# Study Questions: A Nanobody Against the Maturation Factor HypA

Target, hydrogenase maturation factor HypA from unclassified Quinella: MHEVTLAENILSIALETAEKNHAAKVFKVGLTLGELAGVEVEALTLAFDVLKEDTPAKDAELVIKRVPISATCNKCGKTFQLERYNFFCPNCDGVLILQSGRELLVDFVDCD

Starting design, a nanobody numbered sequentially along its chain: EVQLVESGGGLVQAGGSLRLSCVASGIGASLDFMAWYRQPPGNERDWVATILGDRLLYADSVKGRFTVSRDNAKNTLYLQMNSLEPEDTATYYCWDPDKNIWGQGTLVTVSS

The two are predicted to dock like this:
Amino acid sequence: MHEVTLAENILSIALETAEKNHAAKVFKVGLTLGELAGVEVEALTLAFDVLKEDTPAKDAELVIKRVPISATCNKCGKTFQLERYNFFCPNCDGVLILQSGRELLVDFVDCD
Amino acid sequence: EVQLVESGGGLVQAGGSLRLSCVASGIGASLDFMAWYRQPPGNERDWVATILGDRLLYADSVKGRFTVSRDNAKNTLYLQMNSLEPEDTATYYCWDPDKNIWGQGTLVTVSS
């Protein structure tokens, strides 16, 4: 995923939210990122910092919550938290079905 | 694969100037989104500047003294450092955020 494009979208959401609420400034933008979202947090933050400069969000902090990879076996039904996605159940010969880890969403915009 | 090689570091008197170079090579190398970082002796790596397209952002500690530029024909990113202070002593790195690739660093020592 291209972090610059994502930062543009996040900033757009933040600015639209501020406009709808008649806010003069954005202070924080909360973001939920799954570990499988393919996003480098530092790169995203650098891009956001450049793009926000001439906007009401120029002083905004990007607040990031990471979501671990969670997958459930289609055979034994057990759920595992993984460091990287693997198709194979560690408990049996079943296949793991992803439950979480691909999240990419703006949770909140803190503006006034 | 992309490689970044910094050069131009050295020993300089306080108040002096240096220009650092970061040469990008390999398939897919691009200077559109780049950053300069520095690591003072015994300390963590600190952000110095970001370039994204035609946009530039600088750390407060270097504003007015440091300038980022690029020469796309030479595939080279520059950091012009003027009015150097002993606090600018560090190993300087360029970073490609899109590819998460760092250079090896070039040492700048500013003596009083």

Every structure and outcome below is computed, not measured: the effect of each sequence change is inferred from how a structure prediction model rates the interface.

## 1. L52F + D98S

Would L52F + D98S likely compromise the hold of the binder on the target?

Prediction: Yes, likely compromising it, and by a wide margin.

The running best is still the starting design. Its L52, in CDR2, rests against V4, V50 and L51 of the target, a greasy side chain on a mostly greasy patch. Its D98, in CDR3, sits near the target's E3, where two negative charges face each other. With both edits the model finds no placement it trusts, so there are no new contacts to compare. Phenylalanine is bulkier than leucine and may fit this patch poorly, but the two edits came together and neither can be blamed alone. Both are dropped.

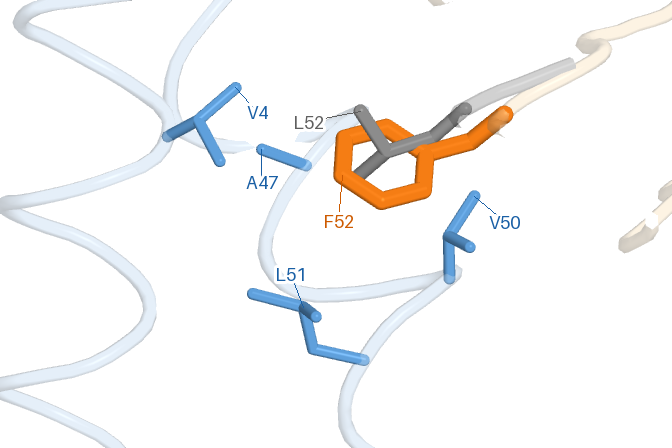
Close-up of L52F, with the old side chain in gray, the new one in orange and target residues V4, A47, V50 and L51 in blue. Each close-up shows one of several predicted models, with close polar atoms joined by dashes; the description keeps to bonds found in a majority of the models.

## 2. A35L + T50V + W95M + P97N

Does A35L + T50V + W95M + P97N weaken or strengthen binding to the target?

Prediction: Weakens, by a large step.

In the running best, W95 of CDR3 lies across the target's E42, A43 and L46, and its neighbor P97 touches A43. T50 in CDR2 meets V50 of the target, while A35 in CDR1 only grazes L46. The variant has no reliable pose, so the fate of these contacts is unknown. One plausible factor is the loss of tryptophan's broad aromatic surface, since methionine is slimmer and not aromatic. With four edits at once, that stays a guess. None is kept.

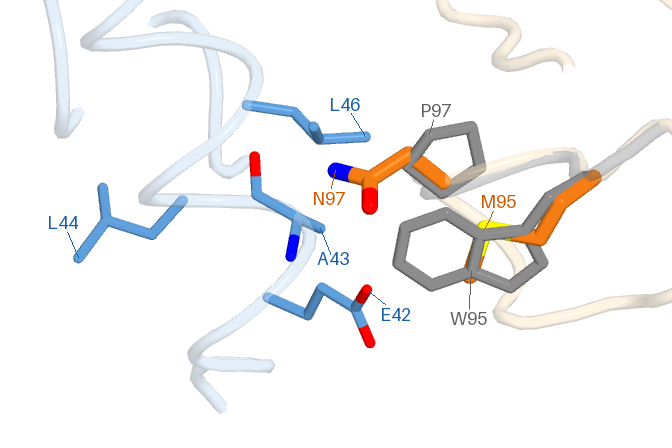
Close-up of W95M and P97N, the variant laid onto the earlier design's pose, with target residues E42, A43, L44 and L46.

## 3. D98N

Hey, D98N: good idea or bad idea for binding?

Prediction: Good idea; affinity is expected to rise.

This single edit in CDR3 starts from an aspartate whose negative charge sits close to the target's E3. Asparagine is nearly the same size but neutral, and in the model it lightly touches H2, E3 and V4. The likely reason for the gain is that a repulsion between like charges is gone, while the side chain stays polar. Because the edit is alone, the predicted improvement belongs to it. The running best now carries N98.

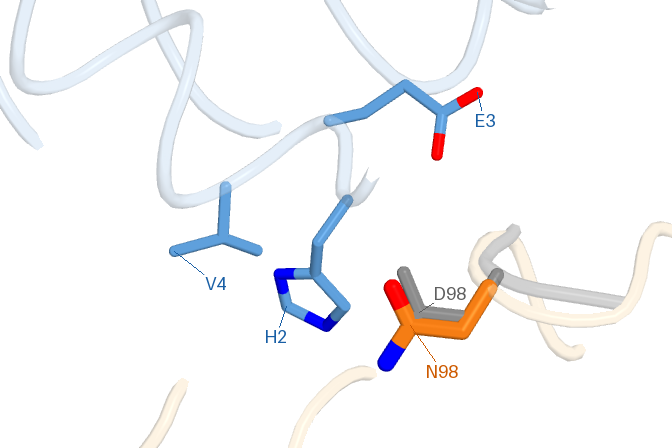
Close-up of D98N, with target residues H2, E3 and V4.

## 4. T50D + L57I + W95F + P97S

What is the expected binding outcome of T50D + L57I + W95F + P97S?

Prediction: Probably diminished binding, and severely so.

Before the edits, the binder's T50 and L57 both sit in CDR2 against the target's V50, with L57 also reaching D49 and E53. In CDR3, W95 covers E40, E42, A43 and L46, and P97 meets A43. The model offers no dependable pose for the variant. T50D would put a negative charge beside greasy V50, near the target's own acids, which could well hurt. The four edits can't be separated, however, and all are discarded.

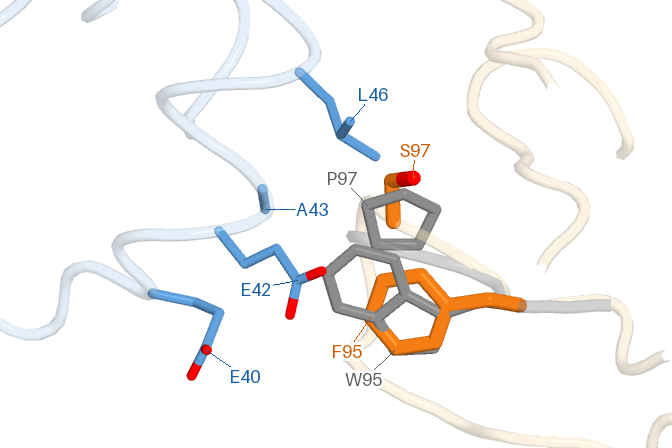
Close-up of W95F and P97S, the variant laid onto the earlier design's pose, with target residues E40, E42, A43 and L46.

## 5. L52P + L57I

If the binder carried L52P + L57I, would its binding to the target get stronger?

Prediction: No, it would weaken instead, and by a lot.

Both edits fall in CDR2. In the running best, L52 nestles against the target's V4, V50 and L51, while L57 touches D49, V50 and E53. Again the variant comes back without a trustworthy placement. Proline is rigid and may disturb the loop's shape, whereas isoleucine is close to leucine in size and greasiness. That makes L52P the natural suspect, though no variant tests it alone. The running best keeps both leucines.

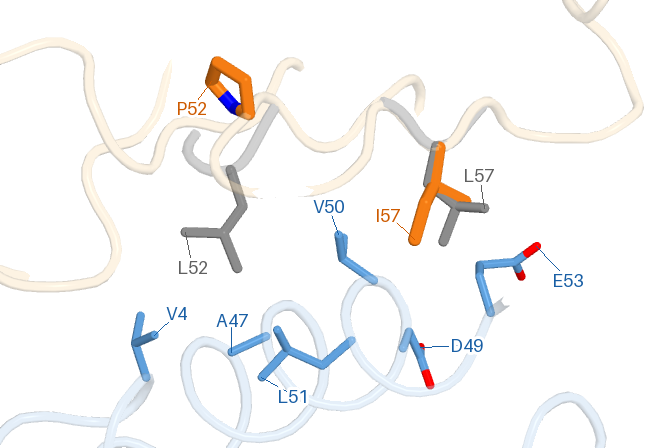
Close-up of L52P and L57I, the variant laid onto the earlier design's pose, with target residues V4, A47, D49, V50, L51 and E53.

## 6. W95R + N98I

Would W95R + N98I likely compromise the hold of the binder on the target?

Prediction: Unlikely; the hold probably stays about the same.

Here the model does show a pose, and it describes a trade in CDR3. W95 gives up its broad contact with E40, E42, A43 and L46; R95 keeps only E42, but forms a salt bridge with it. I98 now leans on E3. Elsewhere L52 gains A47 and P97 gains L46, while Y37, a framework residue, no longer packs against E42. An attraction between opposite charges may offset the lost aromatic surface. The pair earns no clear gain, so W95 and N98 stay.

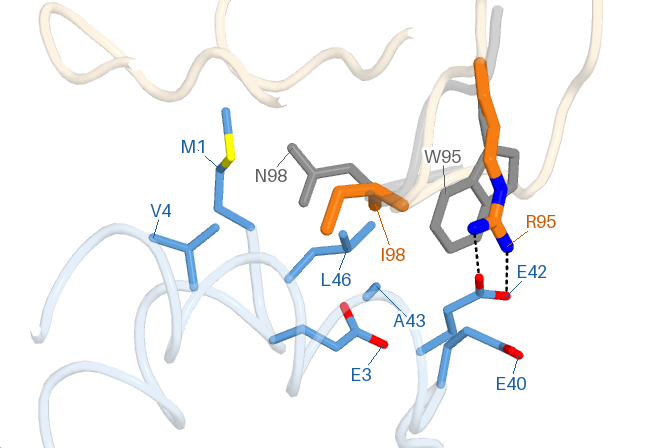
Close-up of W95R and N98I, with target residues M1, E3, V4, E40, E42, A43 and L46.

## 7. R55I

Does R55I weaken or strengthen binding to the target?

Prediction: Weakens, and strongly.

R55 is a CDR2 residue that lies along the target's V50. Isoleucine might seem a good partner for a valine, yet the model loses its confident pose altogether. Only one edit is made, so the predicted loss is its own. The contacts listed for R55 show no charge pairing at this stage, but acidic residues D49, E53 and D54 of the target are close by, and losing a positive charge there is a reasonable explanation. R55 stays.

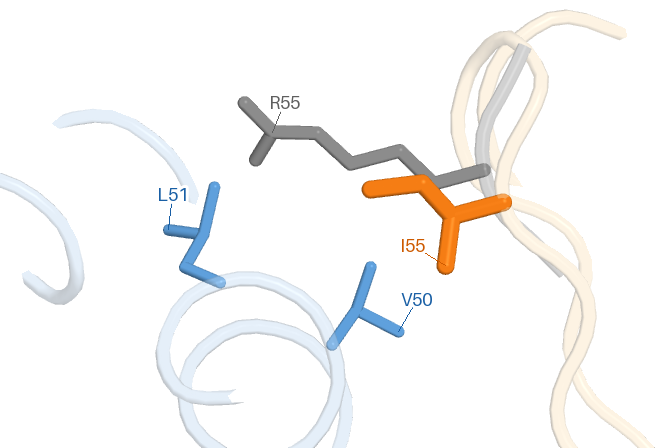
Close-up of R55I, with target residues V50 and L51.

## 8. R55K

Hey, R55K: good idea or bad idea for binding?

Prediction: Neither, really. Binding is expected to hold steady.

The same CDR2 position is changed again, this time to another long, positively charged side chain. K55 rests on the target's V50 just as R55 does, and no other contact changes. Keeping the charge and much of the length probably explains why the swap is tolerated where isoleucine is not. With no clear gain, the running best keeps R55.

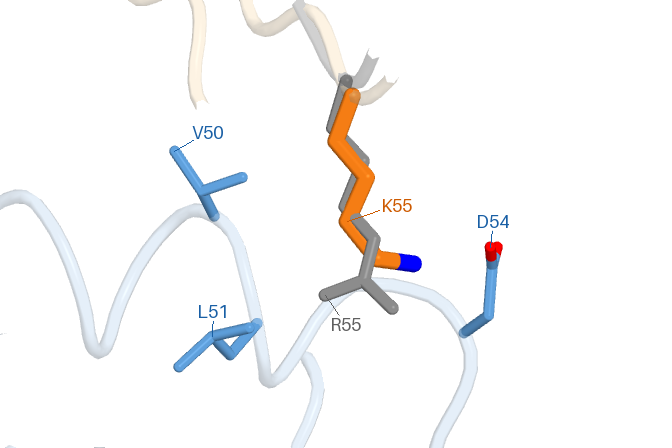
Close-up of R55K, with target residues V50, L51 and D54.

## 9. G53R + L57R

What is the expected binding outcome of G53R + L57R?

Prediction: Probably improved binding.

Both edits add a positive charge to CDR2. G53 has no steady contact with the target; R53 forms a salt bridge with E8. L57 packs against D49, V50 and E53; R57 still packs on D49 and V50 and adds salt bridges to D49 and E53, at the price of sitting near the target's positive K52. L52 also reaches A47, and the binder's R55 now pairs with the target's D54. Opposite charges meeting across the interface are the likely reason for the gain, though the two edits share the credit. The running best now carries R53, R57 and N98.

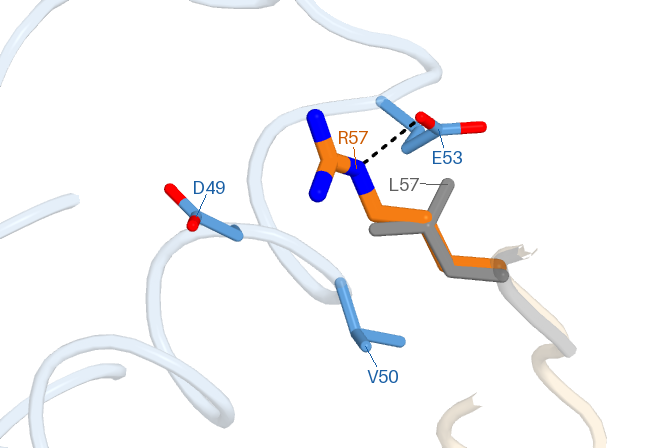
Close-up of L57R, with target residues D49, V50 and E53.

## 10. R55F

If the binder carried R55F, would its binding to the target get stronger?

Prediction: No, it would weaken instead.

In the new running best, the binder's R55 both packs on V50 and forms a salt bridge with the target's D54. F55 keeps the V50 contact but, having no charge, can't keep the salt bridge. This lone edit points to that lost pairing as the probable cause: grease on V50 doesn't make up for it. R55 is retained.

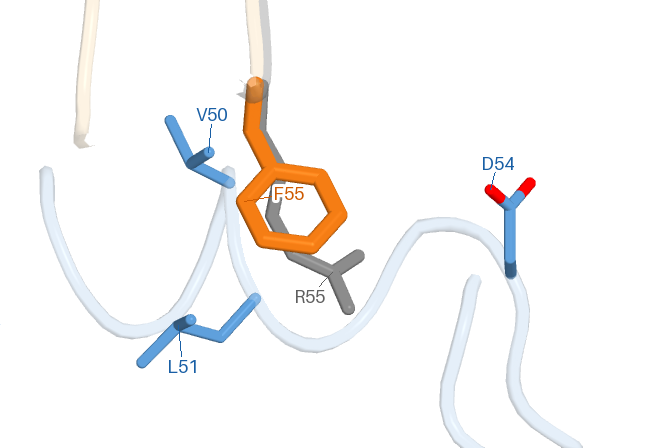
Close-up of R55F, with target residues V50, L51 and D54.

## 11. R55P + L56I

Would R55P + L56I likely compromise the hold of the binder on the target?

Prediction: Yes, likely compromising it, and badly.

These CDR2 neighbors play unequal parts. R55 packs on V50 and pairs with the target's D54, whereas L56 only brushes the target's E53. No confident pose emerges for the variant. Proline removes the positive charge, which fits the losses seen with isoleucine and phenylalanine at this position, but the share due to L56I is unknown. Neither edit is carried forward.

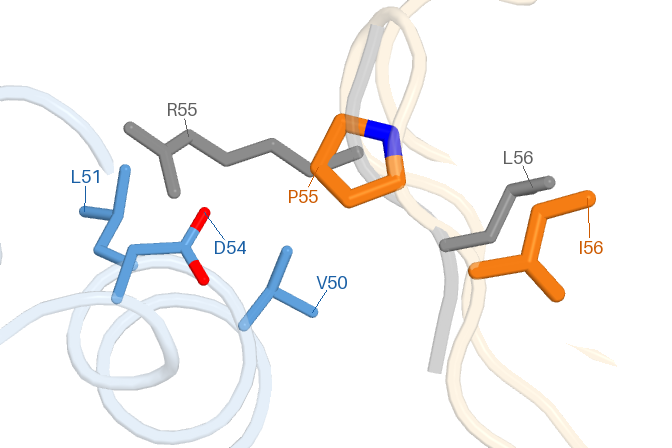
Close-up of R55P and L56I, with target residues V50, L51 and D54.

## 12. R53N + R57N

Does R53N + R57N weaken or strengthen binding to the target?

Prediction: Weakens.

The two CDR2 arginines become asparagines, which are polar but shorter and uncharged. N53 has no steady contact, so the salt bridge with E8 is gone. N57 merely skims D49, V50 and E53, without the earlier salt bridges. R55, though unedited, loses its pairing with the target's D54 too. The loss of charge pairing is the likeliest reason, with the two edits not separable. Both arginines stay.

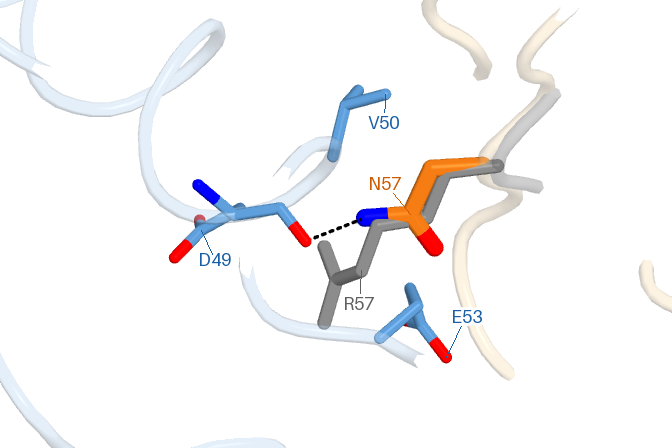
Close-up of R57N, with target residues D49, V50 and E53.

## 13. R55K

Hey, R55K, now alongside R53 and R57: good idea or bad idea for binding?

Prediction: Neither, really. Binding is expected to stay level.

The edit is familiar but the background is new. K55 packs on V50 and forms the salt bridge with the target's D54, exactly as R55 does. Lysine carries the same charge, which probably accounts for the even result. The running best still keeps R55.

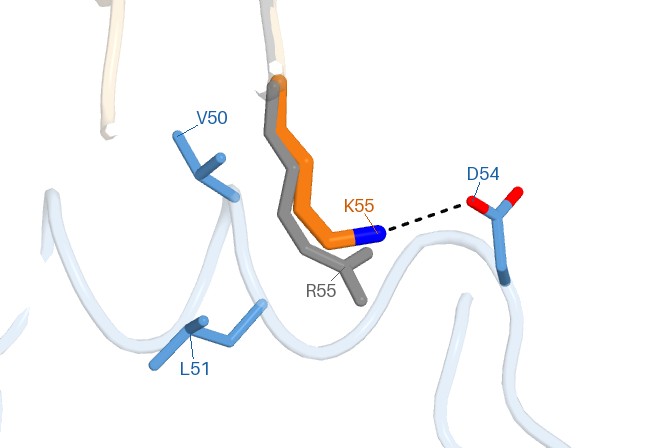
Close-up of R55K, with target residues V50, L51 and D54.

## 14. R55K + L56V + P97A + N98D

What is the expected binding outcome of R55K + L56V + P97A + N98D?

Prediction: Probably improved binding.

K55 preserves both contacts of R55. V56 loses a faint touch on the target's E53, and A97 meets A43 more lightly than P97 did. At position 98, the N98 side chain's hydrogen bond to the backbone of M1 gives way to D98 packing on M1. Unedited residues gain: F33 in CDR1 reaches A43, and T50 reaches L46. Those added contacts may explain the gain, but which edit brings them about is unclear. All four are carried forward, returning position 98 to its original aspartate, this time without a flagged clash with E3.

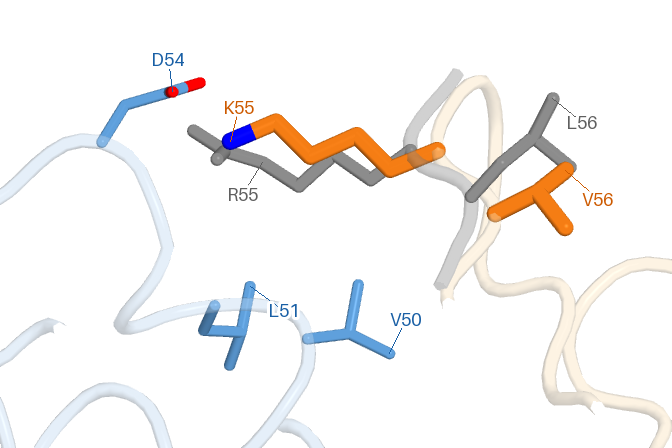
Close-up of R55K and L56V, with target residues V50, L51 and D54.

## 15. R53E + D98M

If the binder carried R53E + D98M, would its binding to the target get stronger?

Prediction: No, it would weaken instead.

R53 in CDR2 holds a salt bridge with the target's E8; a glutamate there has the wrong charge for that partner and makes no steady contact. In CDR3, D98 packs on M1, while M98 shifts to H2. The reversed charge at position 53 is the likelier cause, though D98M may contribute. The running best keeps R53 and D98.

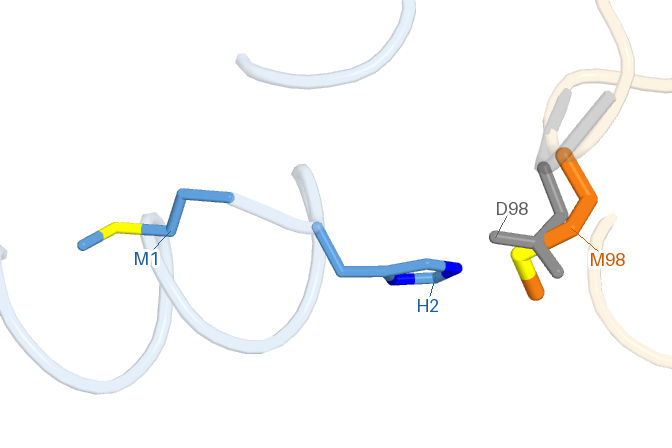
Close-up of D98M, with target residues M1 and H2.

## 16. F33R + T50V + R57A + A97P

Would F33R + T50V + R57A + A97P likely compromise the hold of the binder on the target?

Prediction: Yes, likely compromising it, by a large margin.

The model moves the binder to a different site. F33 had packed on V4, A43, L46 and A47; R33 now lies against R84, N86 and F87, with a hydrogen bond to N86 but its charge close to that of R84. V50 of the binder meets F87 and F88, A57 meets F88, and P97 meets F87. The old salt bridges from R57 to D49 and E53 are gone. Swapping greasy F33 for a charged residue may help unseat the original pose, but four edits share the blame. None is kept.

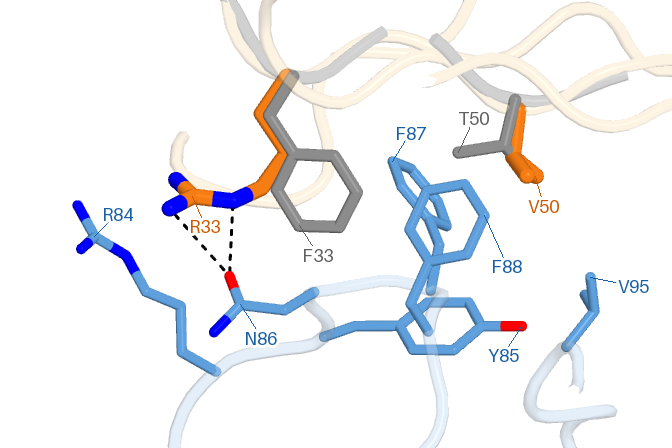
Close-up of F33R and T50V, the old binder laid onto the new pose, with target residues R84, Y85, N86, F87, F88 and V95.

## 17. F33L + K55R + R57G + N100W

Does F33L + K55R + R57G + N100W weaken or strengthen binding to the target?

Prediction: Weakens, and heavily.

F33 and R57 hold their usual contacts beforehand, K55 packs on V50 and pairs with the target's D54, and N100 in CDR3 barely reaches E40. The variant has no confident pose. Glycine at 57 has no side chain to pair with D49 and E53, a likely contributor. K55R is an improbable culprit, since these two residues rank alike in the single swaps. The rest can't be untangled, and the running best is unchanged.

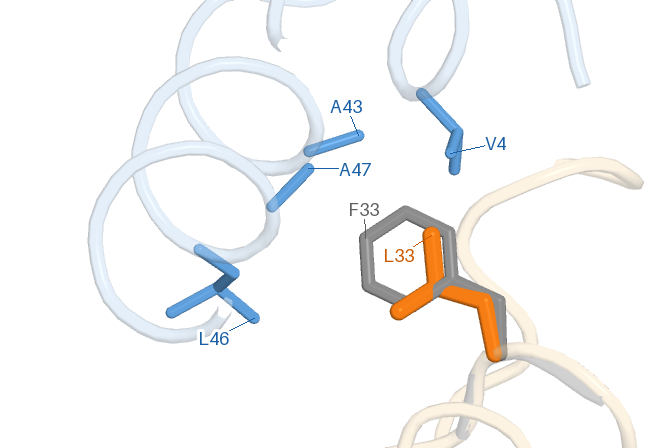
Close-up of F33L, the variant laid onto the earlier design's pose, with target residues V4, A43, L46 and A47.

## 18. T50I + R57F + A97Y + D98I

Hey, T50I + R57F + A97Y + D98I: good idea or bad idea for binding?

Prediction: Bad idea; binding is expected to drop sharply.

Every edit brings in a larger or greasier side chain. Beforehand, T50 packs on L46 and V50, R57 pairs with D49 and E53, A97 lightly touches A43, and D98 packs on M1. No trustworthy pose remains afterward. Phenylalanine can't replace R57's salt bridges, which may be part of the problem, but the edits aren't separable. All four are rejected.

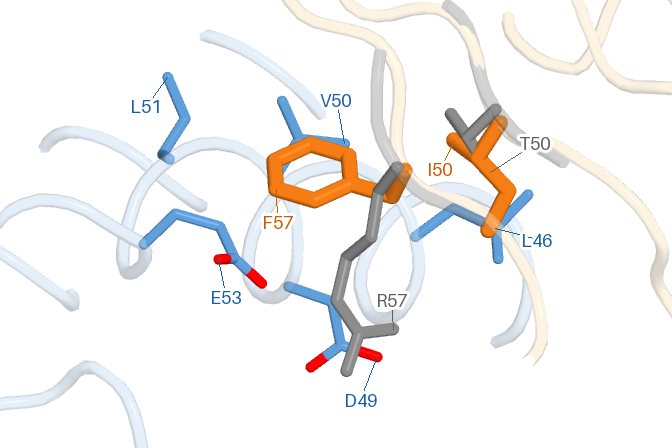
Close-up of R57F and T50I, the variant laid onto the earlier design's pose, with target residues L46, D49, V50, L51 and E53.

## The overall best design

The overall best is the variant from question 14. Relative to the starting design it carries G53R, R55K, L56V, L57R and P97A, and it is predicted to bind far better, with moderate confidence in the modelled interface.

Final design: EVQLVESGGGLVQAGGSLRLSCVASGIGASLDFMAWYRQPPGNERDWVATILRDKVRYADSVKGRFTVSRDNAKNTLYLQMNSLEPEDTATYYCWDADKNIWGQGTLVTVSS

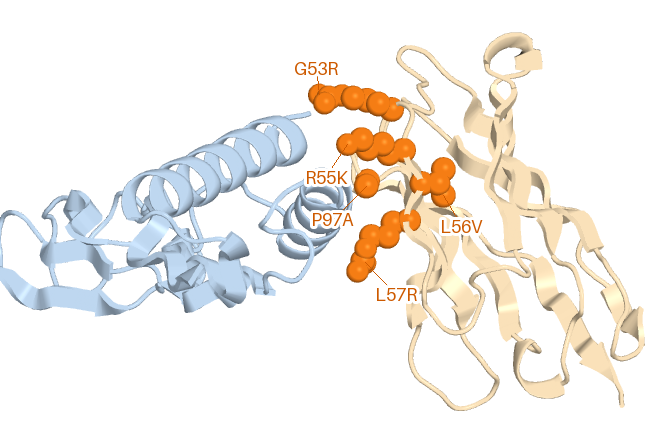
The whole final complex, with the target in pale blue, the binder in pale orange and the side chains that differ from the start as orange spheres.

## What does this target want from a binder?

The predictions favor a binder that combines a greasy center with positive charges in CDR2. The target offers a greasy strip, including V4, L46, A47 and V50, bordered by acids E8, D49, E53 and D54.

Position 55 gives the clearest lesson, because it was tested alone. Arginine and lysine perform alike, while isoleucine and phenylalanine lose, so a long, positively charged side chain is favored. At 53 and 57, arginine is favored for its pairing with E8 and with D49 and E53. Uncharged replacements at 57, and neutral or negative ones at 53, appear only in losing variants, though always alongside other edits.

For the greasy center, the predictions favor keeping F33 and L52; every variant that changes them loses, but never through a single edit. T50 has the same record, so replacing it looks risky rather than proven harmful. W95 is a good default, yet arginine paired with N98I holds level, so tryptophan isn't strictly required.

Position 98 depends on its surroundings. Asparagine beats aspartate in the starting design, but aspartate returns in the best one. Position 97 is similarly unsettled: alanine appears in the best design, without proof that it helps.

What the predictions advise against is removing positive charge beside the target's acids, or assuming that more grease will make up for it.